Scientist: The binder covers a surface of strands, loops and a helical stretch on a bacterial thioredoxin domain-containing protein.

The target is MKVIKINSLWCPACLIMNNLLDKVKDKYALDIIDYDYDEDHEKIKIYNIGKILPVIIFLDNNNKEIKRIIGELKIKELTKILDNLERGF

The starting nanobody is QVQLVESGGGSVQPGESLRLSCQASGRIYRFLDNAWYRQAPGKQRELVARIGPADLADYGDSAWGRFTISRDNTRNTVYLQMTSLNVEDTAVYYCNGESFSYRGGTRPYDYWGRGTQVTVSS

This is the structural model for those sequences.
Amino acid sequence: MKVIKINSLWCPACLIMNNLLDKVKDKYALDIIDYDYDEDHEKIKIYNIGKILPVIIFLDNNNKEIKRIIGELKIKELTKILDNLERGF
Amino acid sequence: QVQLVESGGGSVQPGESLRLSCQASGRIYRFLDNAWYRQAPGKQRELVARIGPADLADYGDSAWGRFTISRDNTRNTVYLQMTSLNVEDTAVYYCNGESFSYRGGTRPYDYWGRGTQVTVSS
Repeated sequence: MKVIKINSLWCPACLIMNNLLDKVKDKYALDIIDYDYDEDHEKIKIYNIGKILPVIIFLDNNNKEIKRIIGELKIKELTKILDNLERGF
Repeated sequence: QVQLVESGGGSVQPGESLRLSCQASGRIYRFLDNAWYRQAPGKQRELVARIGPADLADYGDSAWGRFTISRDNTRNTVYLQMTSLNVEDTAVYYCNGESFSYRGGTRPYDYWGRGTQVTVSS
């Protein structure tokens, strides 16, 4: 499953979500691209990112956006979303 | 290997239109995003247009309102429709595509075409 993660160095919620994604990435076979909100500002305009970070975008095999998570979650919430995305494949 | 090949360049008069195409071939048939850049002699390469996964487009200042980027995933082709051309649009236009790295890593991998010349003169 392809994932775009937009985060910042000065973002505590980003650190929490990075740790959660690391715990589950092998189970769900996540292929992750990281963008920095500030250094990659021009690139990320095409993702229509607001001011709340992190933004985690799930793509299908055709690179179509199928789900977007904004801010931090608990592990239980994240795994529920990932389970639903796997079933939709 | 992935190849990007631009076409549709040529010479036109001010006020005319051109449509550039970029055909992708090889292992990567679907890019994460695509872009057109241009470089005039003695100038730095600049963004013209970029299109992302939701087909949301962003335009450089020089292209805004006159150019439209689009893509046809069934043909693996990216287009740049240019209208109201002026002499300042004379440049080599380069196609770009970014993909997930198949070699591992968290940064996208860039692919570039060889460029196609657009010349606008009266």

Colleague: I number each chain sequentially, without an antibody scheme. All structures and binding effects here are computed predictions, not measurements. The starting nanobody has no reliable docking position.

Scientist: Would Ser99Leu/Pro108Ala hurt the binder's grip?

Colleague: Yes, predicted binding weakens. Both replacements sit in the CDR3 loop, but neither version docks convincingly, so contacts can't explain it.

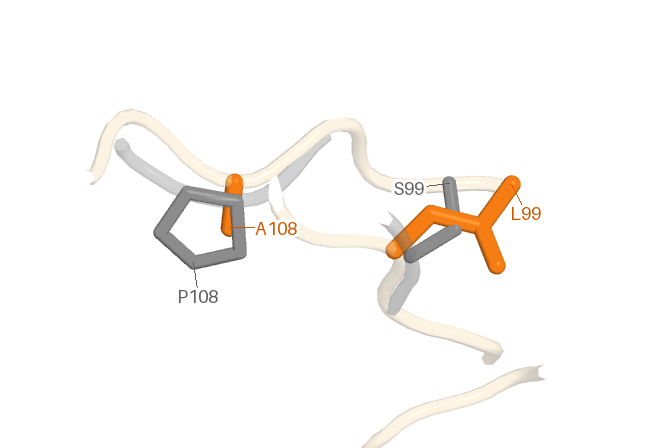
Ser99Leu/Pro108Ala, with old side chains gray and new ones orange; target residues, blue in other close-ups, are too distant to appear. The close-ups each come from a single predicted structure, whose polar contacts are dashed; the discussion ignores those that don't recur across predictions.

Scientist: Is the effect of Arg50Asn/Thr106Tyr on affinity positive, negative or null?

Colleague: Negative, the prediction says. CDR2 loses a positive charge and CDR3 gains an aromatic ring, but the placement remains too uncertain to interpret.

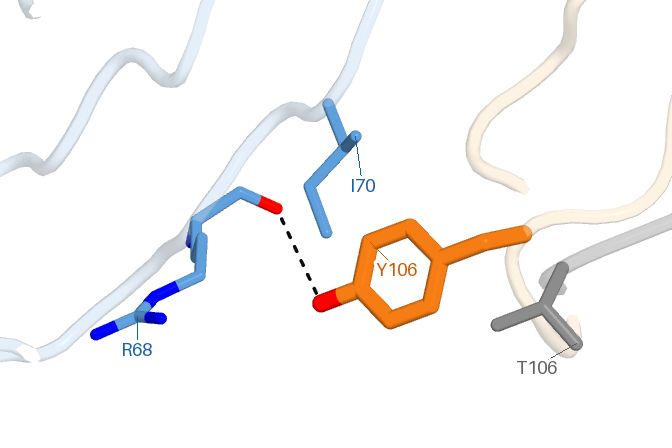
Thr106Tyr with target Arg68 and Ile70.

Scientist: Could you help me understand how Pro53Asp/Thr106Val affects recognition?

Colleague: Predicted recognition suffers. An acid enters CDR2 and a hydroxyl leaves CDR3, again without a dependable pose. We keep the starting sequence.

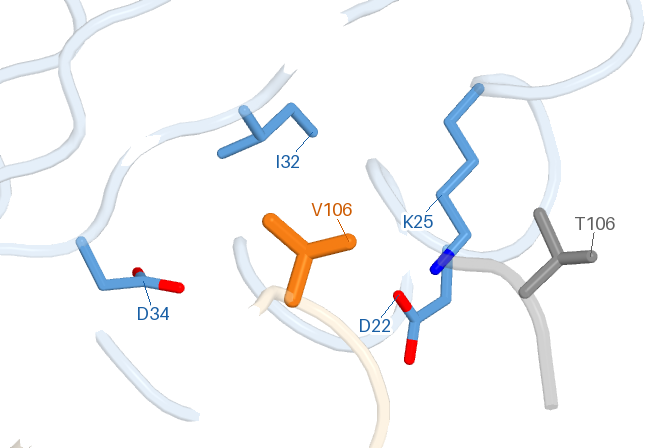
Thr106Val with target Asp22, Lys25, Ile32 and Asp34.

Scientist: How does Ala54Arg/Thr106Ser alter recognition?

Colleague: It improves in the model, making this the best design so far. A credible pose appears, with CDR2's Arg54 forming a salt bridge to target Glu65, though close to the like-charged target Arg68. The binder's Ser106 rests against target Asp34, and their backbones hydrogen-bond. Either replacement could be responsible.

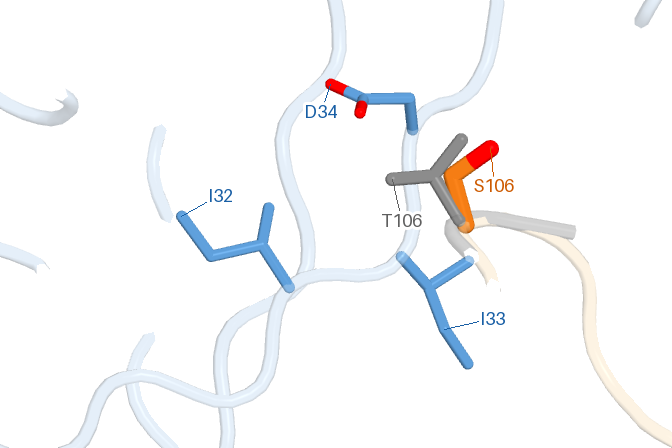
Thr106Ser with target Ile32, Ile33 and Asp34.

Scientist: Any binding benefit from Asp110Glu?

Colleague: Yes, a predicted benefit, and it is carried forward. This CDR3 acid grows longer, but neither form holds a steady target contact here, so the reason is unclear.

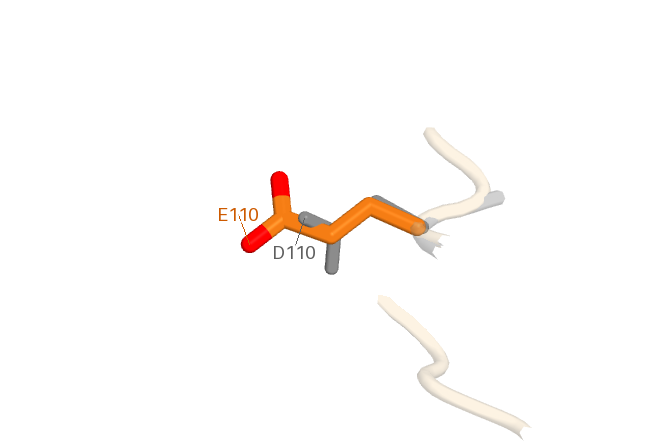
Asp110Glu, with no target residue near enough to draw.

Scientist: Would Phe31Asn/Asp58Arg loosen the grip?

Colleague: Yes, severely, in the prediction. Before, CDR1's Phe31 hydrogen-bonds through its backbone to target Asn63, while CDR2's Asp58 lies against target Lys45 and near target Glu42. Afterwards there is no trustworthy pose. Placing arginine beside that lysine may hurt, but so may losing the aromatic ring.

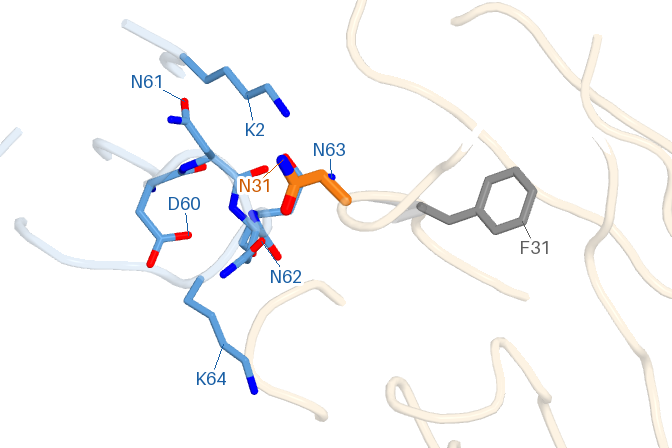
Phe31Asn, overlaid on the earlier pose, with target Lys2 and the stretch from Asp60 to Lys64.

Scientist: Is Phe31Met/Leu32Ile positive, negative or null for affinity?

Colleague: Negative, as modelled. The binder's Met31 keeps the backbone bond to target Asn63, but its CDR1 neighbour, now isoleucine, shifts from target Ile4 to Ile33. Binder Phe100 also leaves Ile4, and binder Leu56 leaves target Asn48. Binder Asp33 gains hydrogen bonds to target Tyr35 and Tyr47, and binder Asp55 pairs with target Lys64, but perhaps these cannot repay the lost packing.

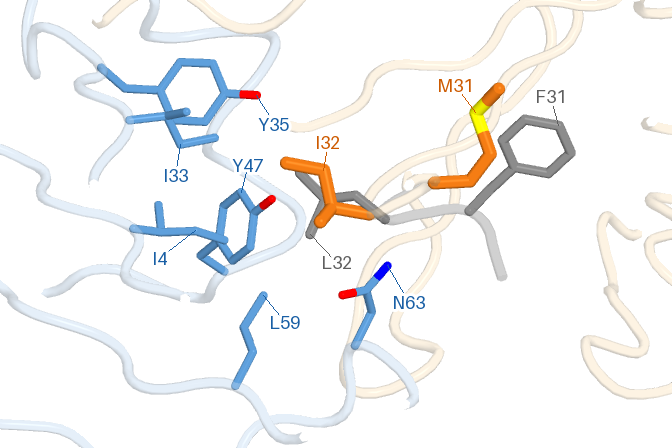
Phe31Met/Leu32Ile with target Ile4, Ile33, Tyr35, Tyr47, Leu59 and Asn63.

Scientist: I wonder what Arg54Asn/Glu98Met does to recognition.

Colleague: Predicted recognition suffers badly, and the pose becomes unreliable. The replacements remove two salt bridges, binder Arg54 to target Glu65 and CDR3's Glu98 to target Lys43. Neutral side chains can't reproduce those pairings, though this design doesn't show which matters more.

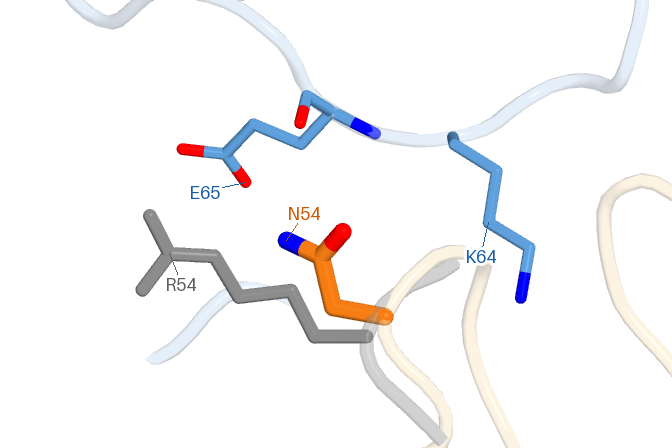
Arg54Asn, overlaid on the earlier pose, with target Lys64 and Glu65.

Scientist: How does Arg30Asp/Arg54Thr change recognition?

Colleague: Computed recognition improves, giving a new best design so far. In CDR1, Asp30 gives up arginine's contacts with target Asn62 but retains the backbone bond to target Asn63. The binder's Thr54 only grazes target Ile46 and Glu65, losing the salt bridge but also the likely repulsion from target Arg68. Binder Asp58 no longer sits near target Glu42 either. The Glu65 bridge looks dispensable, which casts suspicion on Glu98Met in the previous design.

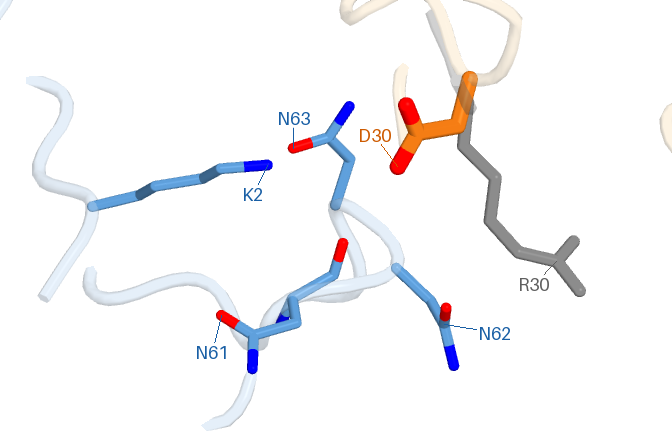
Arg30Asp with target Lys2, Asn61, Asn62 and Asn63.

Scientist: Any benefit from Thr54Arg/Leu56Ser?

Colleague: None, it's a predicted liability. Binder Arg54 regains both the bridge to target Glu65 and its awkward neighbour, target Arg68. In CDR2, Leu56 trades packing against target Ile46 and Asn48 for a serine hydrogen bond to Ile46's backbone. Binder Phe100 and Arg107 also lose contact with target Ile4 and Tyr35, respectively. The lost nonpolar contact may be the cost.

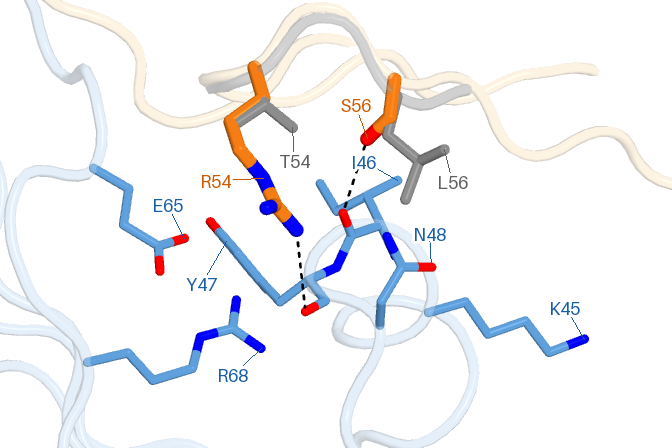
Thr54Arg/Leu56Ser with target Lys45, Ile46, Tyr47, Asn48, Glu65 and Arg68.

Scientist: Would Asp33Ser/Tyr109Asp hurt the grip?

Colleague: No, the predicted grip improves, and this becomes the best design so far. CDR1's Asp33 lies against the hydrophobic target Ile46, which serine only brushes. CDR3 position 109 has no lasting contact either way. Target Glu42 gains a hydrogen bond from framework Tyr37 and a salt bridge from binder Arg50, although binder Leu56 leaves target Asn48 and binder Arg107 leaves target Tyr35. Removing an acid near Ile46 may help, but the replacements aren't separated.

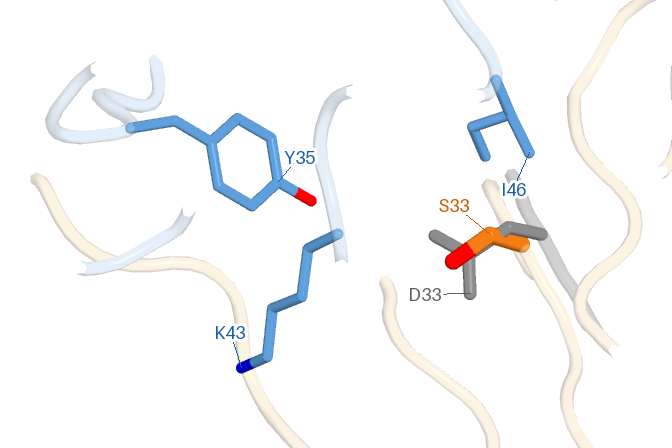
Asp33Ser with target Tyr35, Lys43 and Ile46.

Scientist: Is the effect of Pro53Ser/Ser106Thr positive, negative or null?

Colleague: About null in the model, so neither is kept. Binder Pro53 rests on target Tyr47 and Asn63, whereas serine leaves the tyrosine and hydrogen-bonds to Asn63's backbone. Binder Thr106 preserves the backbone bond to target Asp34. CDR1 gains contacts with target Asn61 and Asn62, while binder Leu32 and Pro108 lose packing on target Ile4 and Ile33, respectively. These changes may cancel.

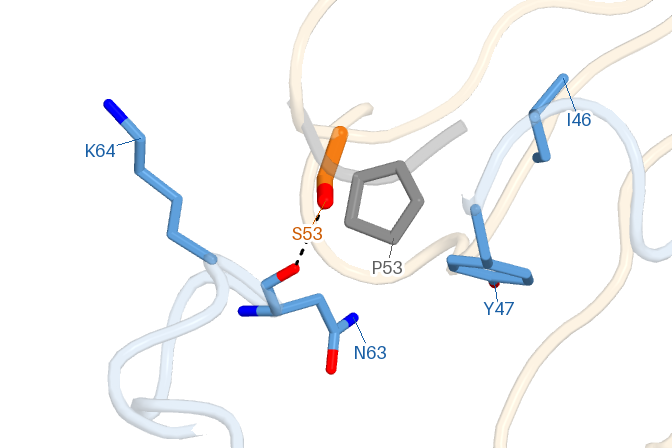
Pro53Ser with target Ile46, Tyr47, Asn63 and Lys64.

Scientist: Help me understand the effect of Leu32Trp/Ser106Ala on recognition.

Colleague: Predicted recognition suffers greatly. Binder Leu32 touches target Ile4 and Asn63. Tryptophan adds target Ile33 and Leu59, plus hydrogen bonds to target Tyr35 and Tyr47. Binder Ala106 keeps the backbone bond to target Asp34. But target Leu59 loses binder Phe100 while gaining binder Pro53, so the bulky ring may be crowding out a better partner. The missing serine hydroxyl could also contribute.

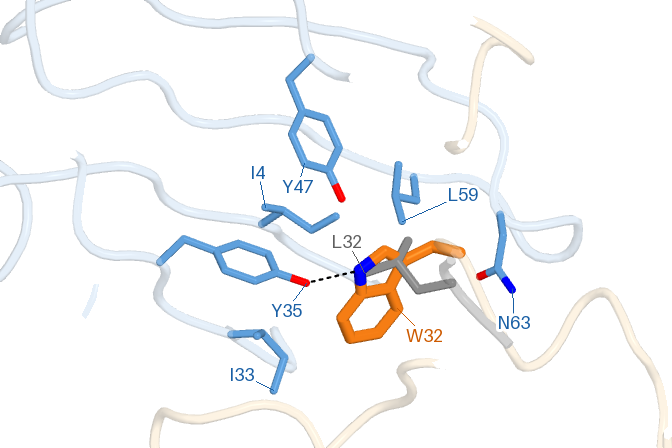
Leu32Trp with target Ile4, Ile33, Tyr35, Tyr47, Leu59 and Asn63.

Scientist: How does Arg50Val/Arg107Tyr alter recognition?

Colleague: It worsens sharply in the prediction. Binder Arg50 pairs with target Glu42 and lies along target Lys43 and Ile46, while valine keeps only Ile46. CDR3's Arg107, despite being near Lys43, bridges to target Asp40 and hydrogen-bonds to target Asp34's backbone. Tyrosine merely skims target Ile33 and Asp34. Binder Tyr37 also releases Glu42, though binder Asn96 gains a bond to Lys43. Leaving both acids without their arginines probably explains the drop.

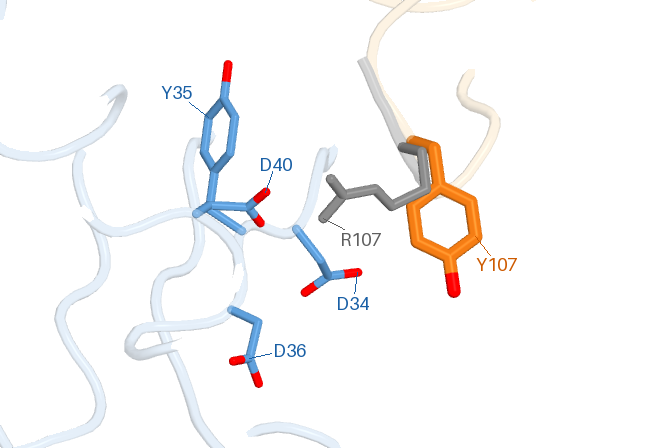
Arg107Tyr with target Asp34, Tyr35, Asp36 and Asp40.

Scientist: Any binding benefit from Pro53Ser alone?

Colleague: No predicted benefit and no real harm, so proline stays. Serine again exchanges packing on target Tyr47 for a bond to target Asn63's backbone, and binder Leu32 again leaves target Ile4. It seems an even trade, suggesting that Ser106Thr was roughly neutral too.

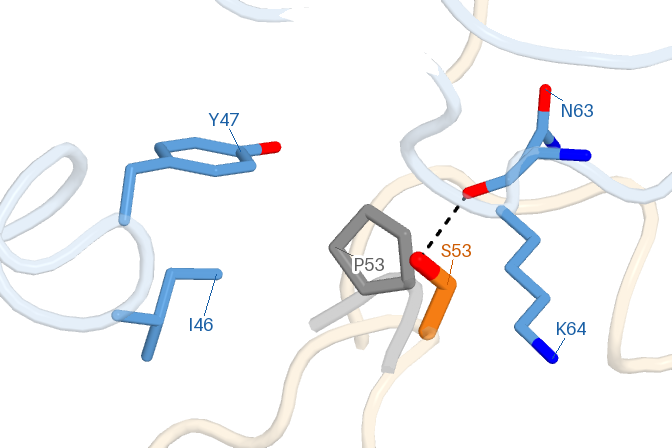
Pro53Ser with target Ile46, Tyr47, Asn63 and Lys64.

Scientist: Would Gly105Pro/Arg107Glu hurt the grip?

Colleague: Yes, modelled binding weakens. CDR3's Gly105 lightly touches target Ile32 and Ile33, whereas proline makes no stable contact. Binder Glu107 loses arginine's bonds to target Asp34 and Asp40, although binder Ser106 gains contact with Asp34. An acid probably suits this acidic patch poorly, and proline may also constrain the loop.

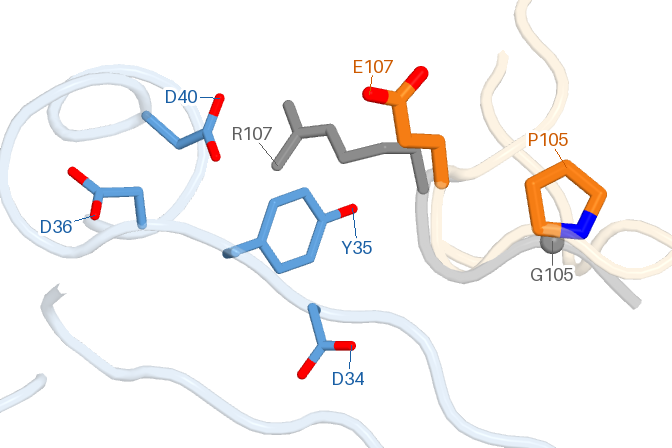
Gly105Pro/Arg107Glu with target Asp34, Tyr35, Asp36 and Asp40.

Scientist: Is Phe100Asp positive, negative or null for affinity?

Colleague: Strongly negative, by prediction. CDR3's Phe100 spreads across target Lys2, Val3, Asp31, Ile33 and Leu59. Aspartate keeps only Lys2 and Ile33, forming a salt bridge with the lysine but approaching the like-charged Asp31. Binder Leu32 picks up target Ile33. With just one replacement, the loss traces to this position, probably because a small acid can't cover a largely hydrophobic patch.

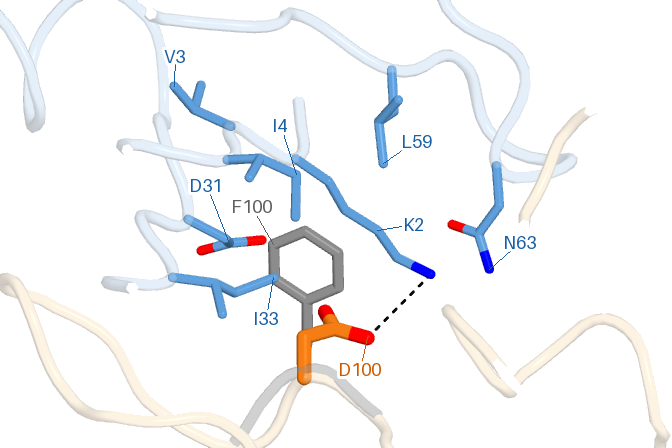
Phe100Asp with target Lys2, Val3, Ile4, Asp31, Ile33, Leu59 and Asn63.

Scientist: Which design is best overall?

Colleague: The one carrying Arg30Asp/Asp33Ser/Ala54Thr/Thr106Ser/Asp110Glu/Tyr109Asp. It is predicted to bind far better than the start, with moderate confidence in its interface.

Its sequence is QVQLVESGGGSVQPGESLRLSCQASGRIYDFLSNAWYRQAPGKQRELVARIGPTDLADYGDSAWGRFTISRDNTRNTVYLQMTSLNVEDTAVYYCNGESFSYRGGSRPDEYWGRGTQVTVSS

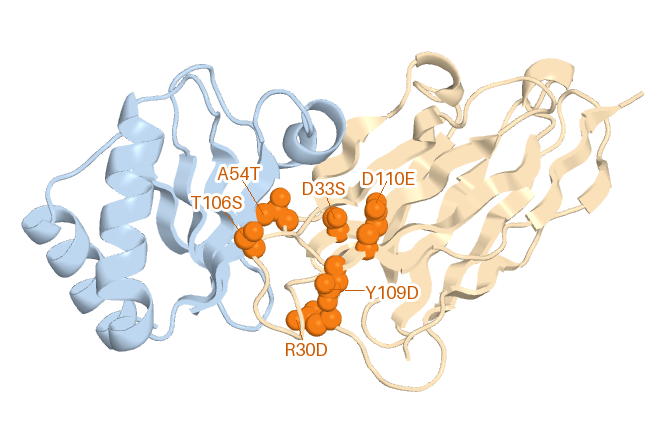
The final complex, with the target pale blue, the binder pale orange and side chains that differ from the start as orange spheres.

Scientist: So what does this target want from a binder?

Colleague: The predictions favor hydrophobic cover flanked by matched charges. The clearest case is a large nonpolar side chain, phenylalanine here, at binder position 100, over target Val3, Ile33 and Leu59. They also favor leucines at binder positions 32 and 56, against target Ile4 and Ile46, though that evidence comes from paired replacements.

The favored charge pattern puts binder Arg50 and Arg107 against target Glu42 and Asp40. In the final model, binder Glu98 and Glu110 both pair with target Lys43, and binder Asp30 with target Lys2. Backbone bonds join binder Phe31 to target Asn63 and binder Ser106 to target Asp34. Serine appears tolerable at binder position 53, and threonine at 106.

The predictions argue against an acid at binder position 100 and, less directly, against bulk at 32 or stripping the charges from 50, 98 and 107. An extra hydrogen bond or salt bridge is no reason to accept a replacement that sacrifices hydrophobic packing.